Side-chain changes in an antibody against a hydrogenase maturation factor

The target is a hydrogenase maturation factor from Sulfolobaceae: MCLSFPARVVQVEDPIAFVDYGNNVIEPVLLNGFEDIKEGDYVVVSYGMIMEKISEEEFREMLKYEEELARVVQDV

The starting antibody Fv, with its heavy and light chains each numbered sequentially, is: VH: QVQLQQWGAGLLKPSETLSLTCAVYGGSFFLLTISWIRQPPGKGLEWIGEIELDGSTNYNPSLKSRVTMSVDTSKNQFSLKVSSVTAADTAVYFCARGYSNVYAMQVWGKGTTVTVSS VL: QSVLTQPPSASGTPGQRVSISCSGSSSNIGSNKVWWYQQLPGTAPKLLIFFNDYRPSGVPDRFSGSKSGTSASLAISGLRSEDEADYYCAARDSSLDATVFGTGTKVTVL

Backbone model:
Amino acid sequence: MCLSFPARVVQVEDPIAFVDYGNNVIEPVLLNGFEDIKEGDYVVVSYGMIMEKISEEEFREMLKYEEELARVVQDV
Amino acid sequence: QVQLQQWGAGLLKPSETLSLTCAVYGGSFFLLTISWIRQPPGKGLEWIGEIELDGSTNYNPSLKSRVTMSVDTSKNQFSLKVSSVTAADTAVYFCARGYSNVYAMQVWGKGTTVTVSS
Amino acid sequence: QSVLTQPPSASGTPGQRVSISCSGSSSNIGSNKVWWYQQLPGTAPKLLIFFNDYRPSGVPDRFSGSKSGTSASLAISGLRSEDEADYYCAARDSSLDATVFGTGTKVTVL
């Protein structure tokens, strides 16, 4: 099972991007051959690599789902 | 969830060696760097140095002769030693995590108070 | 030893804007990115501003950073009582190959 995390690109440097997962942690991930990733882009990350460029709407929807899941797990 | 836990001896006599440990939990280890920072009572922050998972270090030039950092990669534990302590080394000591290309210390430990007495 | 200079204090009433300067040199702020920390009493510093002006998720938008030349600035708009803390700038110094902190600014809410 592959865990995928939505993130916002903060900075791009050489083969890596620094991404913000929405939890005050900004981490490096591999660009994974993407040549058009820029600051402010939204992406999906798996295995420390960018897997997909997504829209802002898709990013917000994925964050909302993650928050809902976290609330359910916490209540159990 | 990213966490750091710190421990070590809090009360030392002059000339002893300060020894602290910081354990790292969670988050990416890609380019991981652990920094040590100290803050004397009522004073500002002083960067002591940094260490990467491969053992590479950079130390504050003013402290370099007395500072040694090491890492145990099997436990993800990072150690700080400061030799020949004096009262001037009394401070709260923090470990903090960041990444090699950025130098920003993003998540900080809660701190360990070290007092050097007479 | 710190090489970044900040005013020792700043104050305002709730709702006001407070700015904190951070003055450095060509080998640190002039060549490198600046970040800011908030330190509430009795706690560890918390990252507030990343790479000059980026707010990490969870930091209120009333905090903003900027950099010009060898100086940087942190602004707090709409000052609130919970903003009473010590604030530190930081940057890499290329000549020292070391991280340097600002001298710190205590913000008081009147």

Every structure here is a computed model of the complex, and every outcome is a prediction rather than a measurement.

1. What does heavy R97L, at the base of CDR-H3, do to the starting design? The modelled interaction gets stronger. The arginine only grazes target E27, and the leucine only grazes target V25, but heavy Q106 now rests against V25 too. A compact, nonpolar side chain may suit the neighbourhood of this valine better than a long, charged one. This mutant becomes the parent sequence.

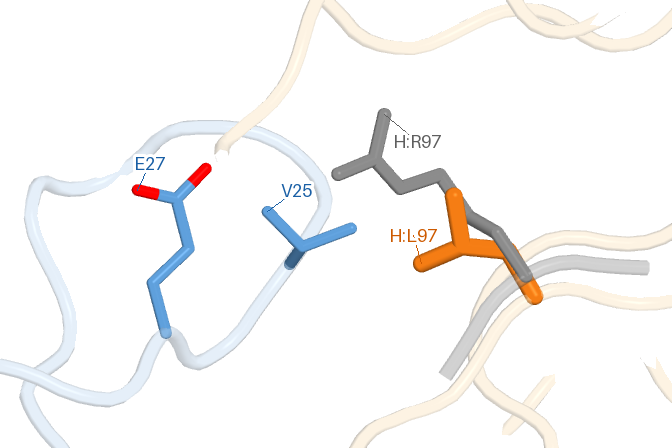
Heavy R97L beside target V25 and E27, with the old side chain in gray, the new one in orange and the target's residues in blue. Only one of the repeated predictions is pictured each time, with dashes for its possible hydrogen bonds; only those that persist from model to model count as bonds in the text.

2. How does light Y54K, in CDR-L2, fare? Predicted affinity is far lower. The tyrosine lies against target V10, D20 and I26 and hydrogen-bonds to D20, serving nonpolar and polar neighbours at once. The mutant cannot be placed reliably on the target, so we can only infer that a flexible lysine is a poor replacement for that ring.

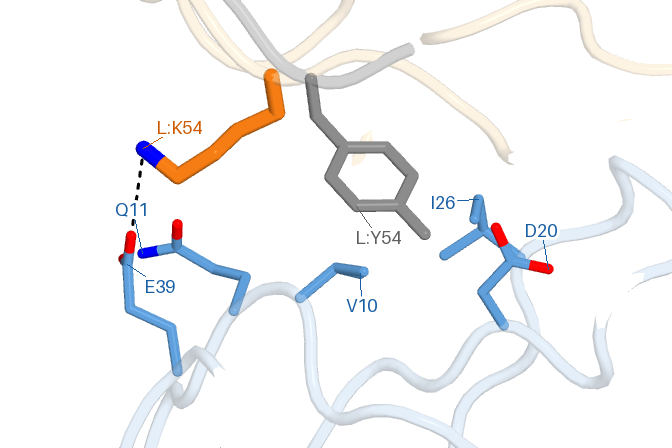
Light Y54K with target V10, Q11, D20, I26 and E39.

3. What if heavy F30N in CDR-H1 comes together with heavy L97W? The modelled interaction weakens. Heavy F30 covers a hydrophobic patch of target I16, P28 and L30, where asparagine finds no lasting contact. The tryptophan reaches target V25 and light F51 gains target F18, but heavy V2 and L31 lose their contacts. Uncovering the patch is a plausible cost, although the two changes cannot be separated.

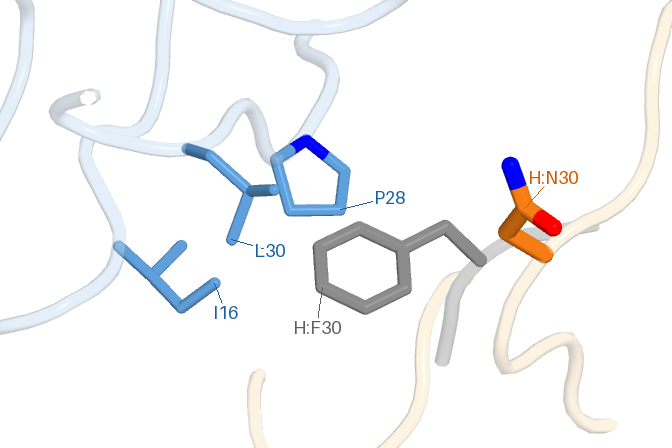
Heavy F30N with target I16, P28 and L30.

4. Where does light Y54H leave us? Predicted affinity is lower than for the parent sequence. Histidine is aromatic and can form hydrogen bonds, but it may be too short to span target V10 and I26 while reaching D20, as tyrosine does. The mutant's placement is too uncertain to check this.

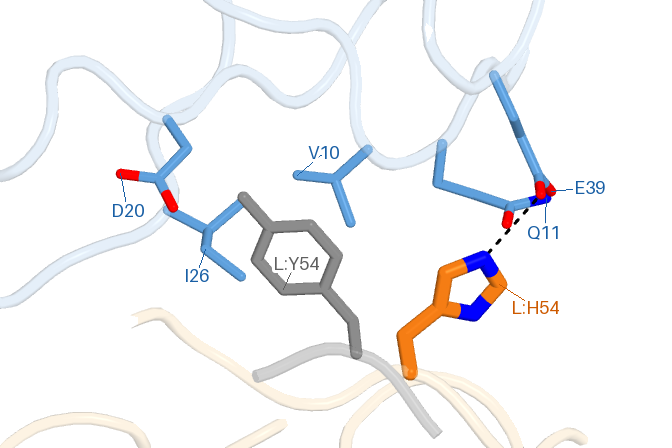
Light Y54H with target V10, Q11, D20, I26 and E39.

5. What follows from heavy G27D, in CDR-H1? The modelled interaction gets much weaker, and no dependable arrangement of the complex emerges. The glycine sits just within reach of target E27. An aspartate there could bring two negative charges together, or disturb a loop shape that needs glycine's flexibility.

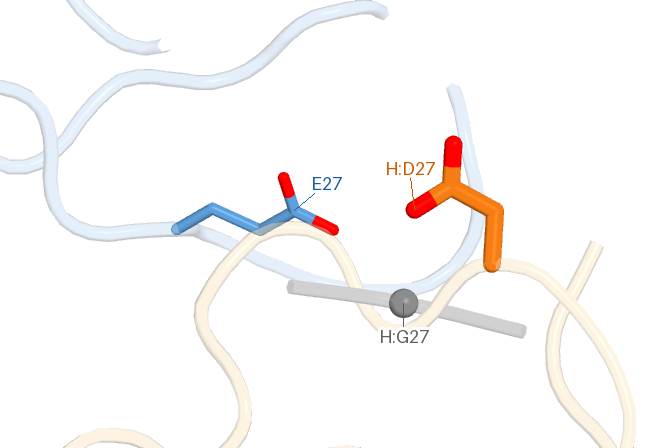
Heavy G27D, laid onto the parent sequence's pose, near target E27.

6. And what of methionine, in light Y54M? Predicted affinity is much lower, and the model does not settle on a trustworthy complex. Methionine could in principle offer a nonpolar surface to target V10 and I26, but it has neither a flat ring nor a hydroxyl for target D20. Hydrophobicity alone seems insufficient here.

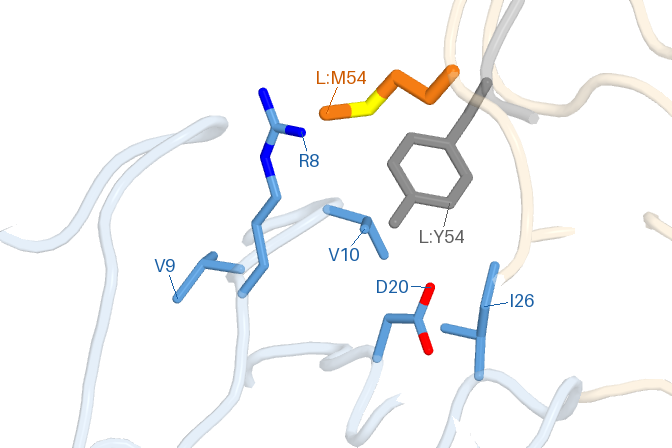
Light Y54M with target R8, V9, V10, D20 and I26.

7. What happens with light F50V, in the framework just before CDR-L2? Predicted affinity is higher. The phenylalanine presses on target V10 and I26, whereas the valine merely brushes I26. Its neighbours gain, however: light F51 now meets target V10 and F18, and light P56 meets I26, although heavy Q106 loses target V25. Removing bulk may let the adjoining loop settle closer to the target. The change joins heavy R97L in the parent sequence.

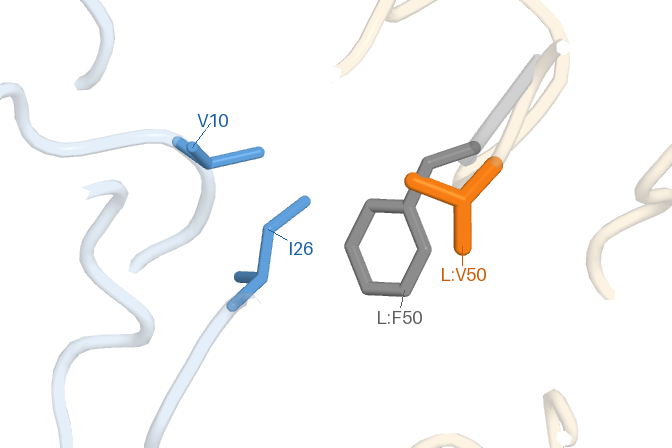
Light F50V with target V10 and I26.

8. How does the complex respond to heavy L97D? The modelled interaction gets weaker. Leucine's faint contact with target V25 disappears, heavy V2 also leaves V25, and heavy S28 loses its backbone hydrogen bond and packing with target E27. A carboxylate is probably ill suited to a spot near both a nonpolar valine and an acidic glutamate.

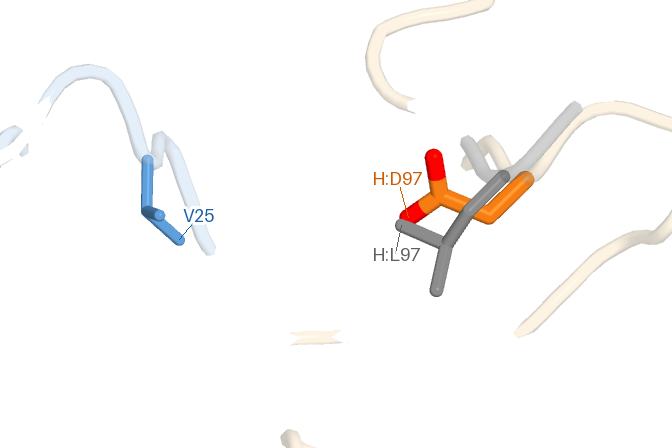
Heavy L97D near target V25.

9. What do we get by pairing heavy A104R, in CDR-H3, with light Y54K? Predicted affinity is far lower. The alanine has no consistent contact with the target, and the mutant's contacts cannot be read with confidence. Light Y54K has already been very costly alone, so this result says little about the arginine.

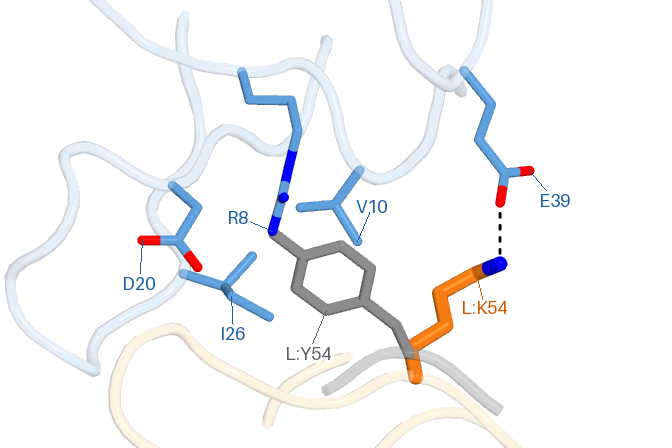
Light Y54K from the double mutant, with target R8, V10, D20, I26 and E39.

10. What does light Y54K do by itself, now that the parent sequence carries light V50? Again the modelled interaction is much weaker. The lysine keeps contact with target V10 and forms a salt bridge with target E39, but gives up D20 and I26. The antibody shifts, and heavy V2 and S28 come away from target V25 and E27. One new charge pair apparently cannot repay these losses.

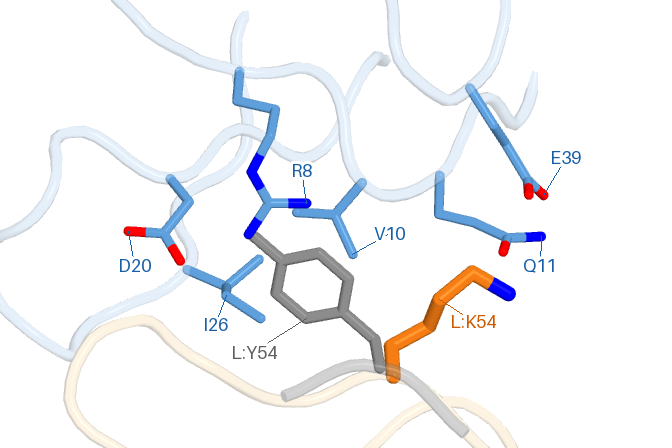
Light Y54K with target R8, V10, Q11, D20, I26 and E39.

11. How do light F51I and light Y54W, both in CDR-L2, fare together? They give lower predicted affinity. The tryptophan keeps a hydrogen bond to target D20 and lies on target R8 and V10, but misses I26. The isoleucine scarcely reaches V10, where phenylalanine covers target V10, Q11 and F18. Heavy Y103 picks up V10 and Q11, while heavy V2 and S28 lose their hold on target V25 and E27. Either change, or both, could be responsible.

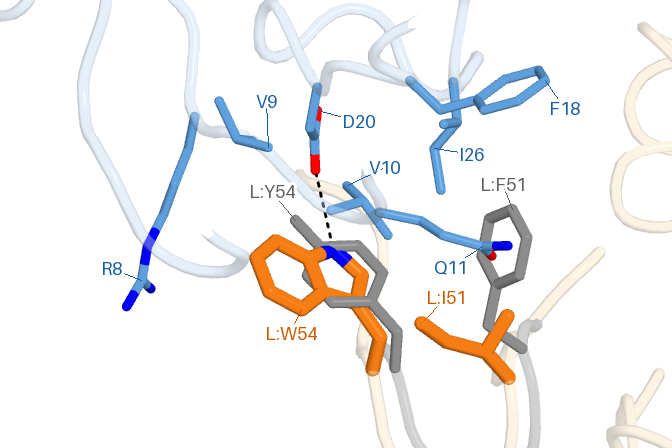
Light Y54W and F51I with target residues including R8, V10, Q11, F18, D20 and I26.

12. What is the effect of heavy Y99H, in CDR-H3? The modelled interaction becomes weaker. Tyrosine lies across target E27 and P28, while histidine retains only P28. Heavy S28 also loses E27, and light P56 loses target I26. The larger ring may help seat the antibody along this stretch of the target.

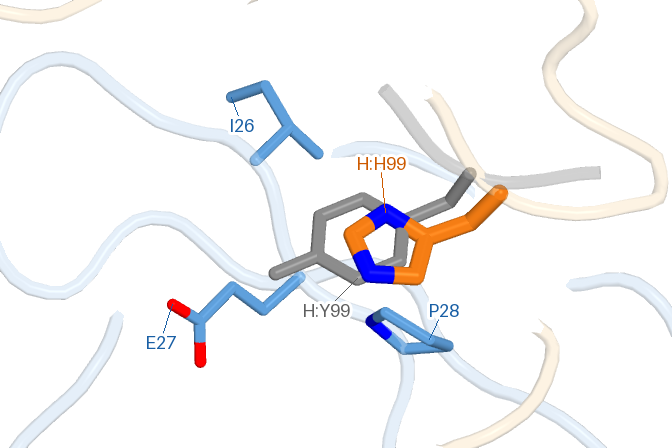
Heavy Y99H with target I26, E27 and P28.

13. What if heavy L97R puts the original arginine back? Predicted affinity is lower. The arginine makes no stable contact in place of leucine's marginal one with target V25, and heavy S28 no longer nestles against target E27. This agrees with the first mutant and suggests that leucine acts mostly by supporting its neighbours.

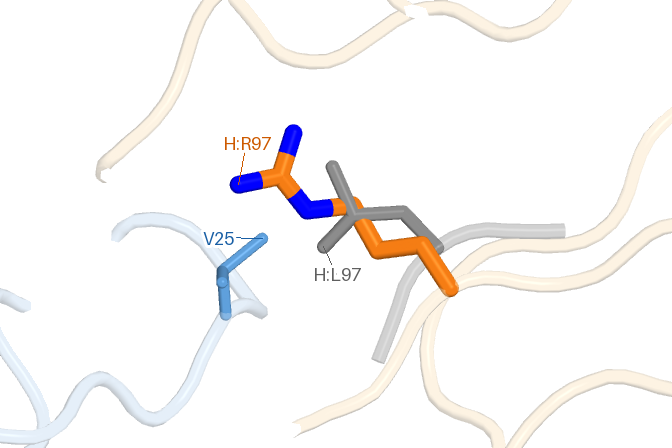
Heavy L97R near target V25.

14. What comes of combining heavy Q106F in CDR-H3 with light K33T in CDR-L1? The modelled interaction gets far weaker, leaving no reliable picture of the complex. The glutamine rests on target I26 and hydrogen-bonds to its backbone, a bond that a phenylalanine side chain cannot make. The lysine only skims target Q11. That makes the loss of glutamine a reasonable suspect, but neither change is tested alone.

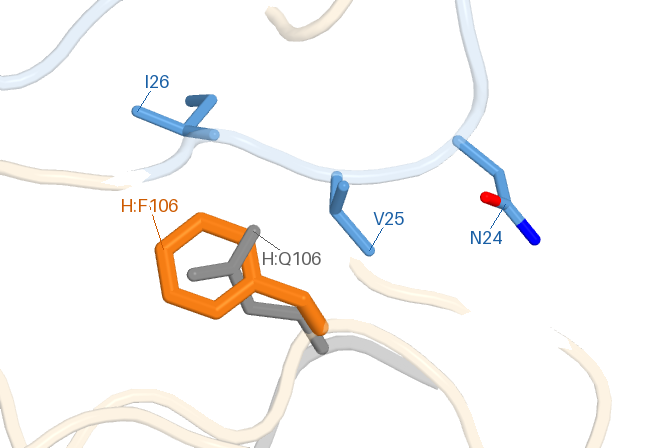
Heavy Q106F, laid onto the parent sequence's pose, with target N24, V25 and I26.

15. Which way does heavy S28E, in CDR-H1, move the prediction? Predicted affinity is lower. Serine fits against target E27 with a backbone hydrogen bond, whereas glutamate hardly reaches it. Heavy V2, heavy L31 and light P56 also lose contacts. Repulsion between the two glutamates is a likely reason, and would echo heavy G27D next door.

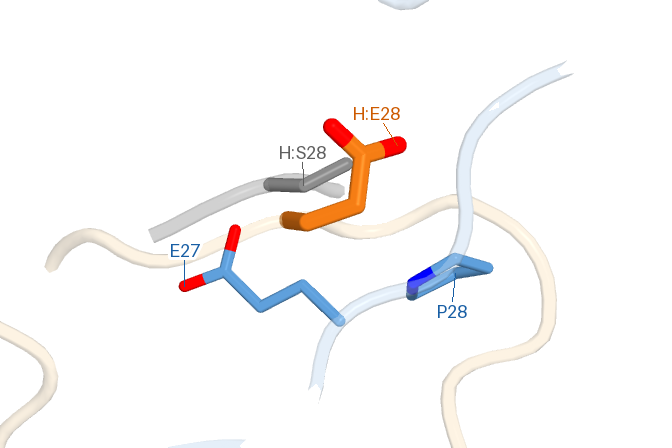
Heavy S28E with target E27 and P28.

16. What happens when heavy V102L, in CDR-H3, accompanies light F51V? The modelled interaction strengthens. Heavy V102 contacts only target F18, while leucine extends to target Q11 and I26 as well. The new light V51 keeps target V10 but gives up Q11 and F18. Heavy N101 gains a backbone hydrogen bond to Q11, heavy Q106 regains target V25, and light K33 forms a salt bridge with target E39. One side chain may be filling room that the other vacates, though neither can be credited alone. Both changes enter the parent sequence.

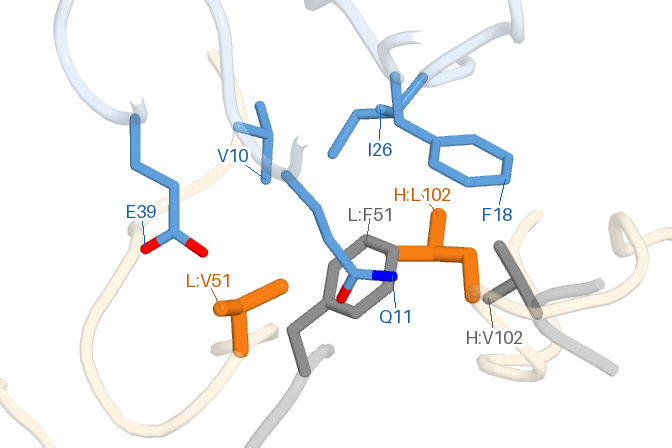
Light F51V and heavy V102L with target V10, Q11, F18, I26 and E39.

17. How does light K33L compare with this parent sequence? Its predicted affinity is lower. Leucine cannot keep the salt bridge with target E39 and makes only a glancing contact with target Q11, while heavy N101 and L102 both lose Q11. The positive charge appears useful here, and the lysine stays.

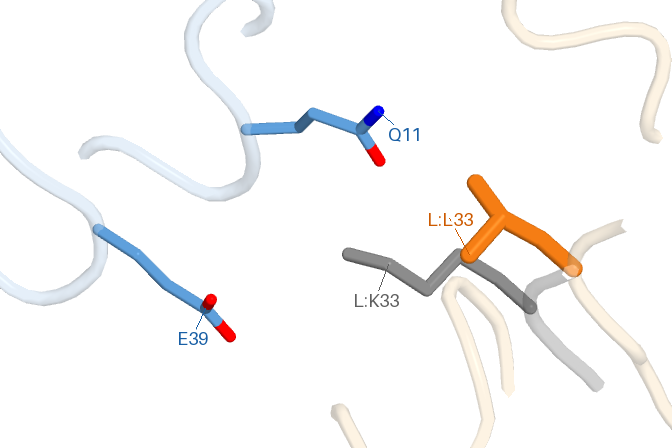
Light K33L with target Q11 and E39.

The best design overall is mutant 16, which carries heavy R97L and V102L with light F50V and F51V. Its predicted affinity is far higher than the starting design's, and its interface is modelled with moderate confidence. Its sequence is: VH: QVQLQQWGAGLLKPSETLSLTCAVYGGSFFLLTISWIRQPPGKGLEWIGEIELDGSTNYNPSLKSRVTMSVDTSKNQFSLKVSSVTAADTAVYFCALGYSNLYAMQVWGKGTTVTVSS VL: QSVLTQPPSASGTPGQRVSISCSGSSSNIGSNKVWWYQQLPGTAPKLLIVVNDYRPSGVPDRFSGSKSGTSASLAISGLRSEDEADYYCAARDSSLDATVFGTGTKVTVL

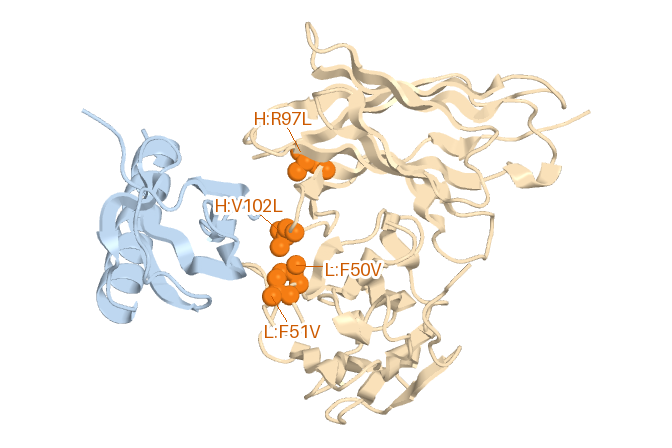
The whole final complex, with the target in pale blue, the antibody in pale orange and the side chains that differ from the start as orange spheres.

What, then, does this target want from a binder? The predictions favor nonpolar cover for its exposed hydrophobic residues, with polar partners alongside. The clearest case is tyrosine at light 54, which spans target V10 and I26, bonds to D20, and outperforms lysine, histidine and methionine. Tyrosine is also preferred to histidine at heavy 99, over target E27 and P28. Heavy F30 on the target's I16, P28 and L30 patch and heavy Q106 at the backbone of target I26 look worth keeping, though each is changed only as part of a pair. Light K33 supplies a positive charge for target E39, and light S57, never varied, adds hydrogen bonds to target D20.

Around these positions, the models favor aliphatic side chains of modest size: leucine at heavy 97, valine at light 50, and leucine at heavy 102 together with valine at light 51. They disfavor acidic residues at heavy 27 and 28, close to target E27, either charge at heavy 97, and trading the tyrosine at light 54 for a salt bridge.